# Mutational analysis of a nanobody designed against a Halomonas diphosphokinase

The target was 2-amino-4-hydroxy-6-hydroxymethyldihydropteridine diphosphokinase from an unclassified Halomonas.

Target sequence: MSLVCLSLGSNVDPATHLGACFEALTRTFDAVRISRVFESEPVGCQAAVNFFNAVVAFESDWSPQALNAWTKAQEAALNPRAPRSRHAPRALDIDLLSVGDTCADFEGFTLPRQDITHYAFVLKPLAELLPNERHPRCKTPYATLFARADFSDQPLWPVAFSFRGVAISP

Starting nanobody, numbered sequentially along the chain: QVQLVESGGGLVQSGDSLRLSCTASGRISDIAYAGWYRQAPGKRRELVADITDEGDTNYADSVKGRFTISRDNTKDTVYLQMNSLKPEDTAVYYCNAFLLRGRGYYWGKGTQVTVSS

Folding the sequences together gives this model.
């Protein structure tokens, strides 16, 4: 059993898409912990639509490759093929951040994912959910990593969000 | 660690009643959501009934009027009263709950309900 962390993001109907992601996670895995939901402005993107972001954590004995494949299957299921359109495509991102202390390159992904230290919309919810958990490579607690980071150019704020009638982000 | 334990399942005849209980070990006074799910052989796990911390309930159409979900916070327990049982209700019944302390959703191990004709 290893602690698995995922990053979730949506900028198209995020209440529906994040809710569907939480549903799939809680039906597949046990003891699924869910951070608050945050809103962020897209950096360098001309689409004026903000992202909703969250982090989830659970324990699993699945391999990193099986977990990554599962995330890609959920992305495909939750992002139905849109007709060809001039509108911006909907996005649902499910990224595998870490599997226990694994530090390795796999086909198509790397653990731990660099996003953990690069983006406020990953590290802030991760540090709130797992403040004392250590980064697999540098061994620093996530709360400490967040306290040392300078994310002044990455505006981020919590937003209200409910799942199954529970305000997981009040 | 927190564990959810279901009890009250068994073998009964059509028309009988059963009451399922779901109790968390440890500090379960912080249950904010609870639901009962069931899985028949070869089928997906489906929602049967759930209840929020505000007391709002929801039921699957197939069980409306026959099943009642309730909670007793003084006993840290969620109940499913199942009346007028049918063979189609045969399944493993699972408790699912959101626990505020860990900010997580937990599953019980399930309890078998078998309804013979």
């Amino acid at each position: 059993m290893s602690l698995v962390c995922l990053s979730l993001g949506s900028n198209v109907d995020p209440a529906t898409h994040l809710g569907a992601c939480f549903e799939a996670l809680t039906r597949t895995f046990d003891a699924v912990r869910i951070s608050r939901v945050f809103e962020s402005e897209p950096v360098g993107c001309q689409a004026a639509v903000n992202f909703f972001n969250a982090v989830v954590a659970f324990e699993s004995d699945w391999s990193p490759q099986a977990l990554n494949a599962w995330t890609k299957a959920q992305e495909a299921a939750l992002n139905p093929r849109a007709p060809r359109s001039r509108h911006a495509p909907r996005a649902l991102d499910i990224d595998l951040l870490s599997v226990g202390d694994t530090c390795a390159d796999f086909e198509g992904f790397t653990l731990p994912r660099q996003d953990i230290t690069h983006y406020a919309f990953v590290l802030k919810p991760l540090a709130e959910l797992l403040p004392n958990e250590r980064h697999p490579r540098c061994k620093t607690p996530y709360a400490t990593l967040f306290a040392r980071a300078d994310f002044s150019d990455q505006p981020l704020w919590p937003v209200a969000f409910s799942f199954r009638g529970v305000a997981i982000s009040p | 660690q927190v564990q959810l334990v279901e009890s009250g399942g068994g073998l009964v005849q059509s028309g009988d009643s059963l009451r399922l209980s779901c109790t968390a070990s440890g500090r379960i006074s912080d249950i904010a959501y609870a639901g009962w799910y069931r899985q028949a052989p070869g089928k997906r796990r489906e929602l049967v009934a759930d209840i929020t911390d505000e007391g709002d309930t929801n039921y699957a159409d197939s069980v409306k009027g026959r099943f009642t979900i309730s909670r007793d916070n003084t006993k840290d327990t969620v109940y499913l009263q199942m009346n007028s049982l049918k063979p189609e209700d045969t399944a493993v019944y699972y408790c699912n709950a959101f626990l505020l302390r860990g900010r997580g959703y937990y599953w019980g191990k399930g309890t078998q309900v078998t309804v013979s004709s």

However plausible, the structures and binding effects described here were computed, not measured.

## The aromatic residues of CDR3

The first step introduced Y105R into the binder's third complementarity-determining region (CDR3). Tyr105 had rested against target residues Thr26, Ile34, Phe163 and Arg164 and hydrogen-bonded to the backbone of Phe163, while its main chain paired with those of target Ala31 and Val32. The variant's predicted affinity was lower than that of the parent, meaning the best design so far. No reliable binding pose emerged. Arginine probably suited this partly hydrophobic site poorly, and would have brought a positive charge close to target Arg164.

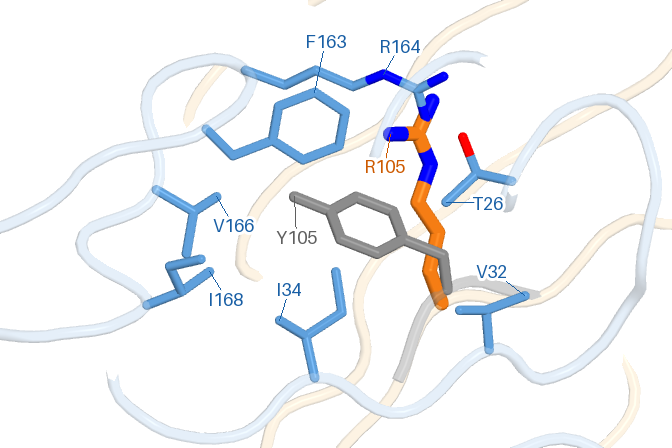
Y105R laid onto the parent's pose, with the old side chain in gray, the new one in orange, and target residues including Thr26, Ile34, Phe163 and Arg164 in blue. Throughout, dashed lines are the polar contacts of just the one model drawn; the text counts only contacts that most of the models share.

The mutation F98I altered another CDR3 aromatic, whose ring had lain against target Val166 and Ile168. Put simply, it was predicted to make the binder stick less tightly. The variant could not be placed on the target with confidence. Isoleucine is also hydrophobic, so the loss suggested that the reach or flat face of phenylalanine mattered.

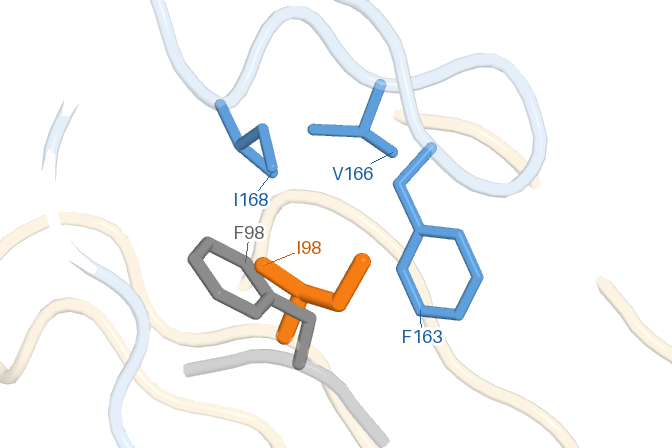
F98I beside target Phe163, Val166 and Ile168.

With Y105W, a larger aromatic replaced the binder tyrosine lodged among target Thr26, Ile34, Phe163 and Arg164. Carrying it, the nanobody was expected to bind more weakly than the parent. Its pose was uncertain, but aromatic character alone seemed insufficient: the indole may have been too bulky, or unable to reproduce the hydrogen bond to the backbone of target Phe163. The starting design remained the parent.

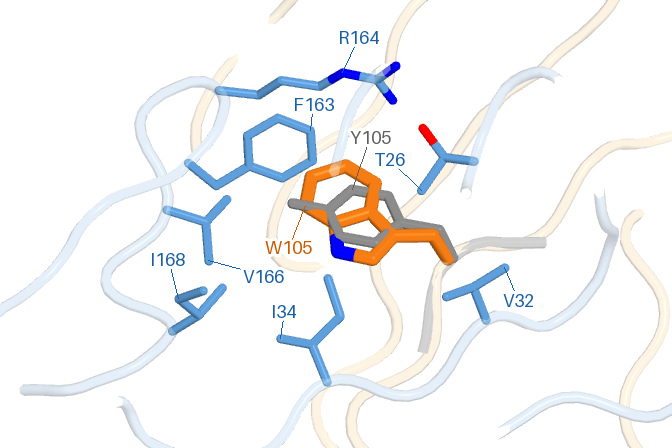
Y105W among target residues including Thr26, Ile34, Phe163 and Arg164.

## The CDR2 edge and the target strand around Arg33

In CDR2, D53S replaced an aspartate that had only grazed target Gly165. Computed affinity was higher for this variant, which became the parent. Ser53 made the same marginal contact, so the contacts did not explain the gain.

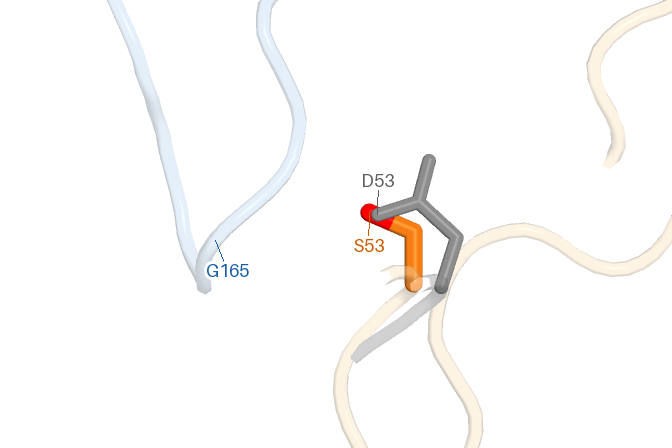
D53S next to target Gly165.

The next step, G102E/G104A, changed two CDR3 glycines. The backbone of Gly102 had hydrogen-bonded to target Arg33, and Gly104 had brushed target Val32 and Arg33. Together, the mutations were predicted to make the binder stick more tightly, and both were carried forward.

Ala104 now packed against target Ala31 and Arg33, whereas Glu102 lost the hydrogen bond and only skimmed Arg33, with no salt bridge. Binder Phe98 also lost contact with target Ile168, as did binder Arg103 with target Leu129. The added methyl group or a less flexible loop may have outweighed these losses, but neither mutation was tested alone.

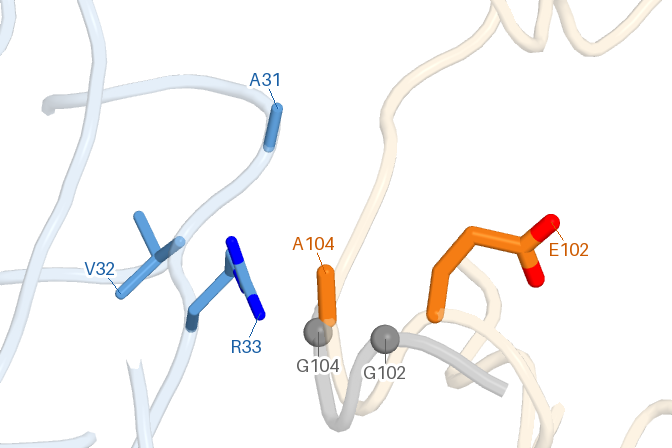
G102E/G104A along target Ala31, Val32 and Arg33.

Between those positions, R103I removed a binder arginine that had hydrogen-bonded to the target backbone at Ile34, Ser35 and Ile168. With isoleucine there, the nanobody was modelled as a far weaker binder than the parent. No dependable complex was obtained. The likely cause was that a short hydrocarbon side chain cannot donate hydrogen bonds to backbone carbonyls as a guanidinium group does.

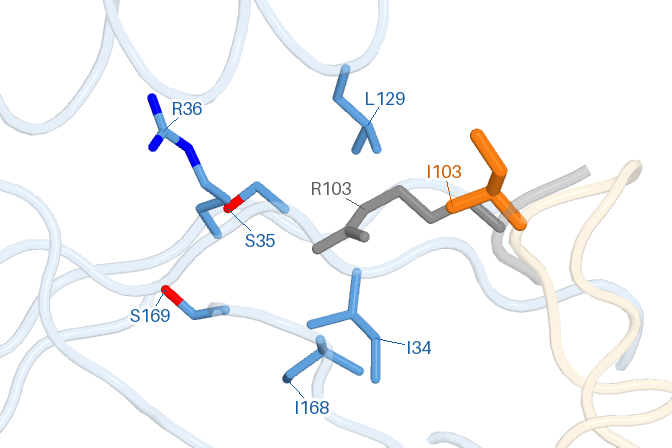
R103I with target residues including Ile34, Ser35 and Ile168.

## Contacts with the Arg164 loop and the neighbouring strands

The pair Y33D/Y105N replaced both the CDR1 tyrosine that had leaned on target Arg164 and the CDR3 tyrosine that had contacted target Thr26, Ile34, Phe163 and Arg164. Predicted affinity was far lower than the parent's. The variant had no trustworthy pose. Small polar side chains presumably could not supply the packing of the rings, although the loss could not be apportioned between the mutations.

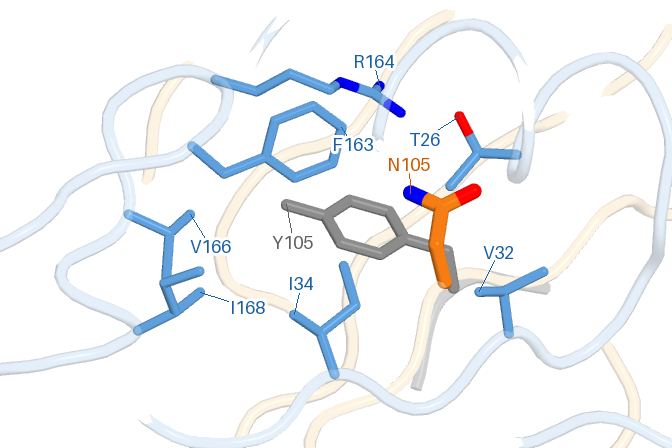
Y105N amid target residues including Thr26, Ile34, Phe163 and Arg164.

Y33F removed only the hydroxyl from binder Tyr33, which had packed against target Arg164. In plain terms, the binder was expected to hold the target far less tightly. Its position on the target was unresolved. The result implicated the hydroxyl, yet the parent showed no hydrogen bond from that group to the target, leaving its role unexplained.

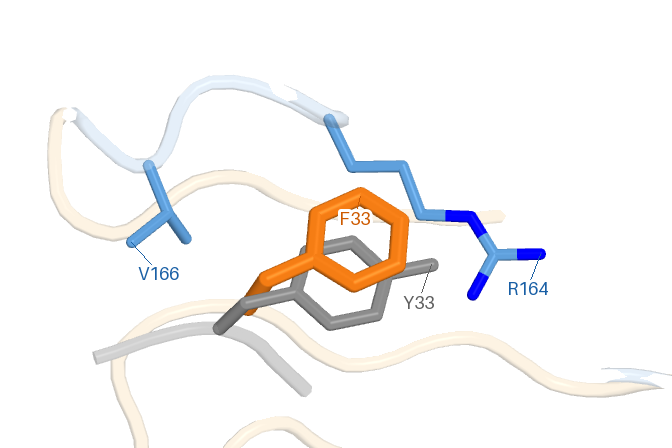
Y33F beside target Arg164 and Val166.

T52I/R103L combined a mutation of CDR2 Thr52, which had sat against target Gly165, with one of CDR3 Arg103, which had bonded to the backbone of target Ile34, Ser35 and Ile168. Carrying both, the design was predicted to be a much weaker binder than the parent. New contacts could not be assigned. As with R103I, loss of the arginine's hydrogen bonds was a plausible cause, while the separate effect of T52I remained unknown.

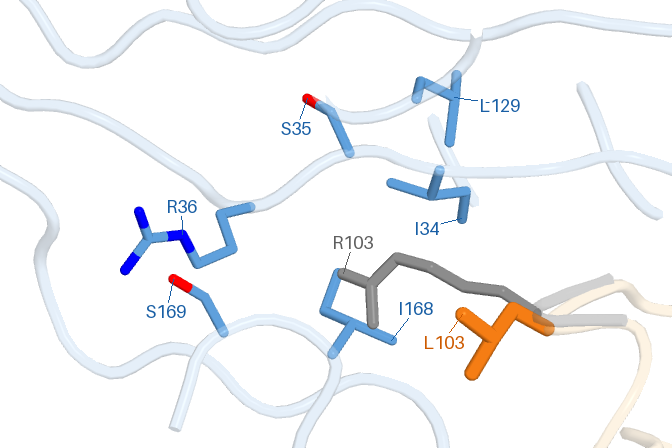
R103L with target residues including Ile34, Ser35 and Ile168.

A104P replaced the CDR3 alanine that had packed against target Ala31 and Arg33. The variant's computed affinity was far below that of the parent, which therefore stayed in place. No convincing pose was found. Unlike glycine and alanine, proline lacks an amide hydrogen and sharply restricts the backbone, so it may have distorted the segment presenting binder Arg103 and Tyr105.

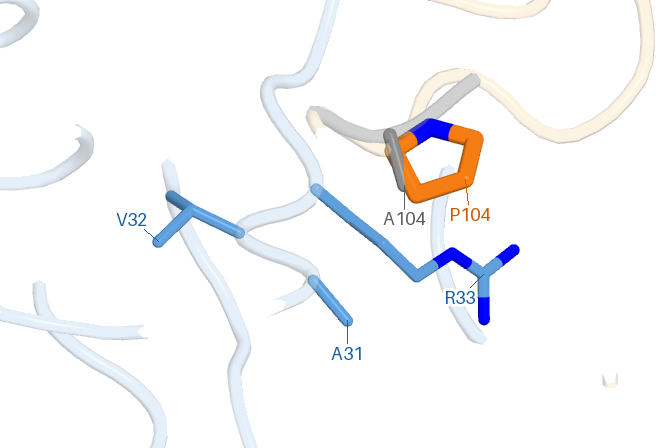
A104P opposite target Ala31, Val32 and Arg33.

## The flanks at target Ala31 and Val166

Further along CDR3, Y106S shortened a side chain that had rested on target Ala31. Put simply, the mutation loosened the predicted hold on the target, and it was not kept. Ser106 made only glancing contact with target Asp30 and Ala31. Binder Phe98 regained its contact with target Ile168, but this apparently did not compensate for the missing ring.

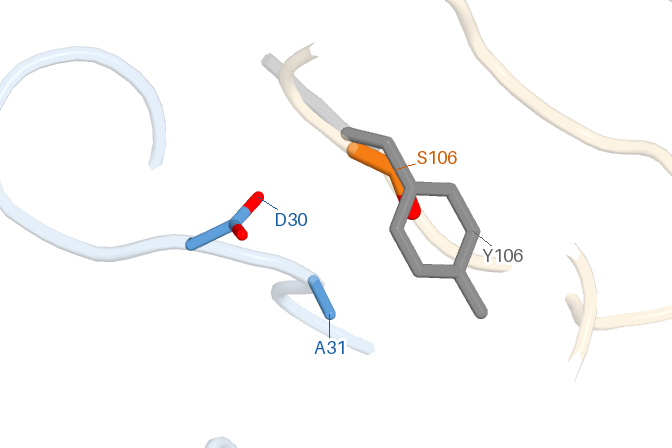
Y106S near target Asp30 and Ala31.

In CDR1, A32P changed an alanine that had touched target Val166. Carrying this mutation, the nanobody was predicted to be a far stronger binder, and it became the new parent. Pro32 packed against the same valine, and binder Arg103 lost its hydrogen bond to target Ser35, so the contacts alone did not account for the gain. Proline may have held CDR1 in a shape suited to binding while preserving a nonpolar contact.

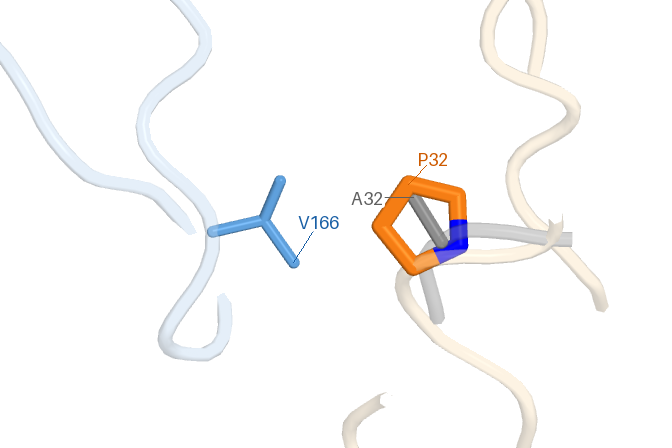
A32P against target Val166.

N96D/Y106F altered both ends of CDR3, where Asn96 had hydrogen-bonded to target Arg164 and Tyr106 had lain on target Ala31. Modelled affinity was far lower than the parent's.

The new contacts gave no clear reason. Asp96 formed a salt bridge with target Arg164, Phe106 still met target Ala31, and binder Arg103 gained hydrogen bonds to the backbone of target Ile34 and Ser35. Stripping water from the aspartate may have cost more than the salt bridge returned, or the tyrosine hydroxyl may have mattered; this step could not separate the two.

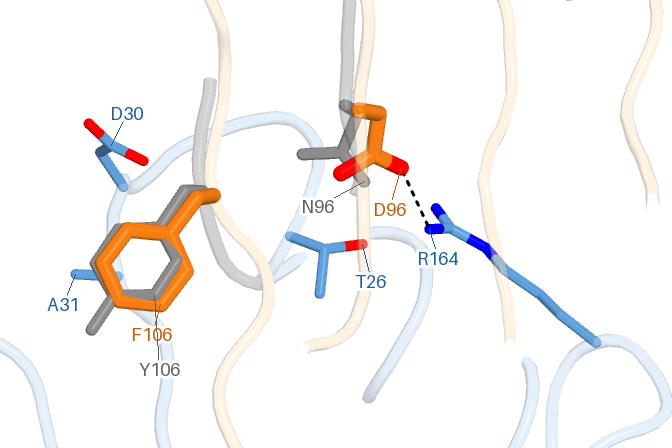
N96D/Y106F with target Thr26, Asp30, Ala31 and Arg164.

Y33S/Y106R replaced the binder tyrosines that had contacted target Arg164 and Ala31, respectively. The pair was predicted to make the binder stick far less tightly. Ser33 hydrogen-bonded to the backbone of target Arg164, and Arg106 kept the contact with target Ala31. Binder Tyr105 also recovered packing against target Arg164 and a bond to the backbone of target Phe163, both absent from this parent. These gains seemingly failed to make up for the tyrosines, though neither mutation could be blamed individually.

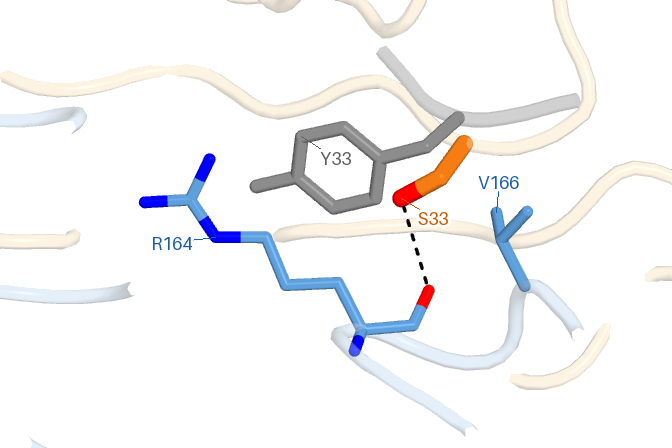
Y33S beside target Arg164 and Val166.

Y106G removed altogether the CDR3 side chain that had covered target Ala31. With glycine there, the nanobody was expected to be a far weaker binder than the parent. Its binding mode could not be established. The penalty exceeded that seen for serine in an earlier parent, perhaps because glycine both abolished the packing and loosened the backbone beside binder Tyr105.

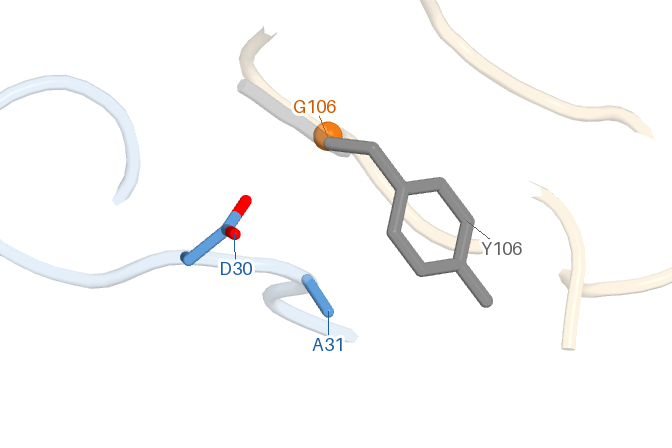
Y106G near target Asp30 and Ala31.

## The interface as a whole

The best design overall carried A32P/D53S/G102E/G104A. It was predicted to bind far better than the starting nanobody, and its interface was modelled with confidence.

Final sequence: QVQLVESGGGLVQSGDSLRLSCTASGRISDIPYAGWYRQAPGKRRELVADITSEGDTNYADSVKGRFTISRDNTKDTVYLQMNSLKPEDTAVYYCNAFLLRERAYYWGKGTQVTVSS

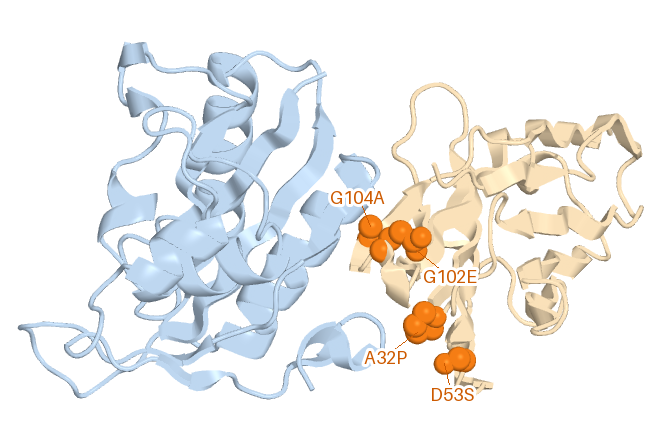
The final complex, with the target in pale blue, the binder in pale orange and the side chains of A32P/D53S/G102E/G104A as orange spheres.

The predictions favored a binder whose CDR3 engaged the target backbone and the hydrophobic surface beside it. This meant arginine at binder position 103, bonding to the backbone of target Ile34 and Ile168, and tyrosine at 105, packing against target Thr26, Ile34 and Phe163 while pairing with the strand at Ala31 and Val32. Phenylalanine was preferred at 98 against target Val166, and tyrosine at 106 against target Ala31. Glu102 and the small Ala104 were favored as a pair over glycines.

Outside CDR3, the predictions favored a rigid, nonpolar proline at binder position 32 against target Val166, tyrosine at 33 against target Arg164, and serine over aspartate at 53. In the final model, binder Tyr37 and Asn96 hydrogen-bonded to target Arg164, binder Thr52 met target Gly165, and binder Trp107 engaged target Thr26, Arg27, Phe29 and Asp30, although none of these binder residues was mutated alone.

The changes to avoid, by these predictions, were aliphatic residues at binder position 103, proline at 104, very small residues at 106, and even conservative replacements of Tyr33, Phe98 or Tyr105. An added salt bridge or hydrogen bond did not guarantee better predicted binding, and the favored mutations all left the large contact residues intact while adjusting their smaller neighbours.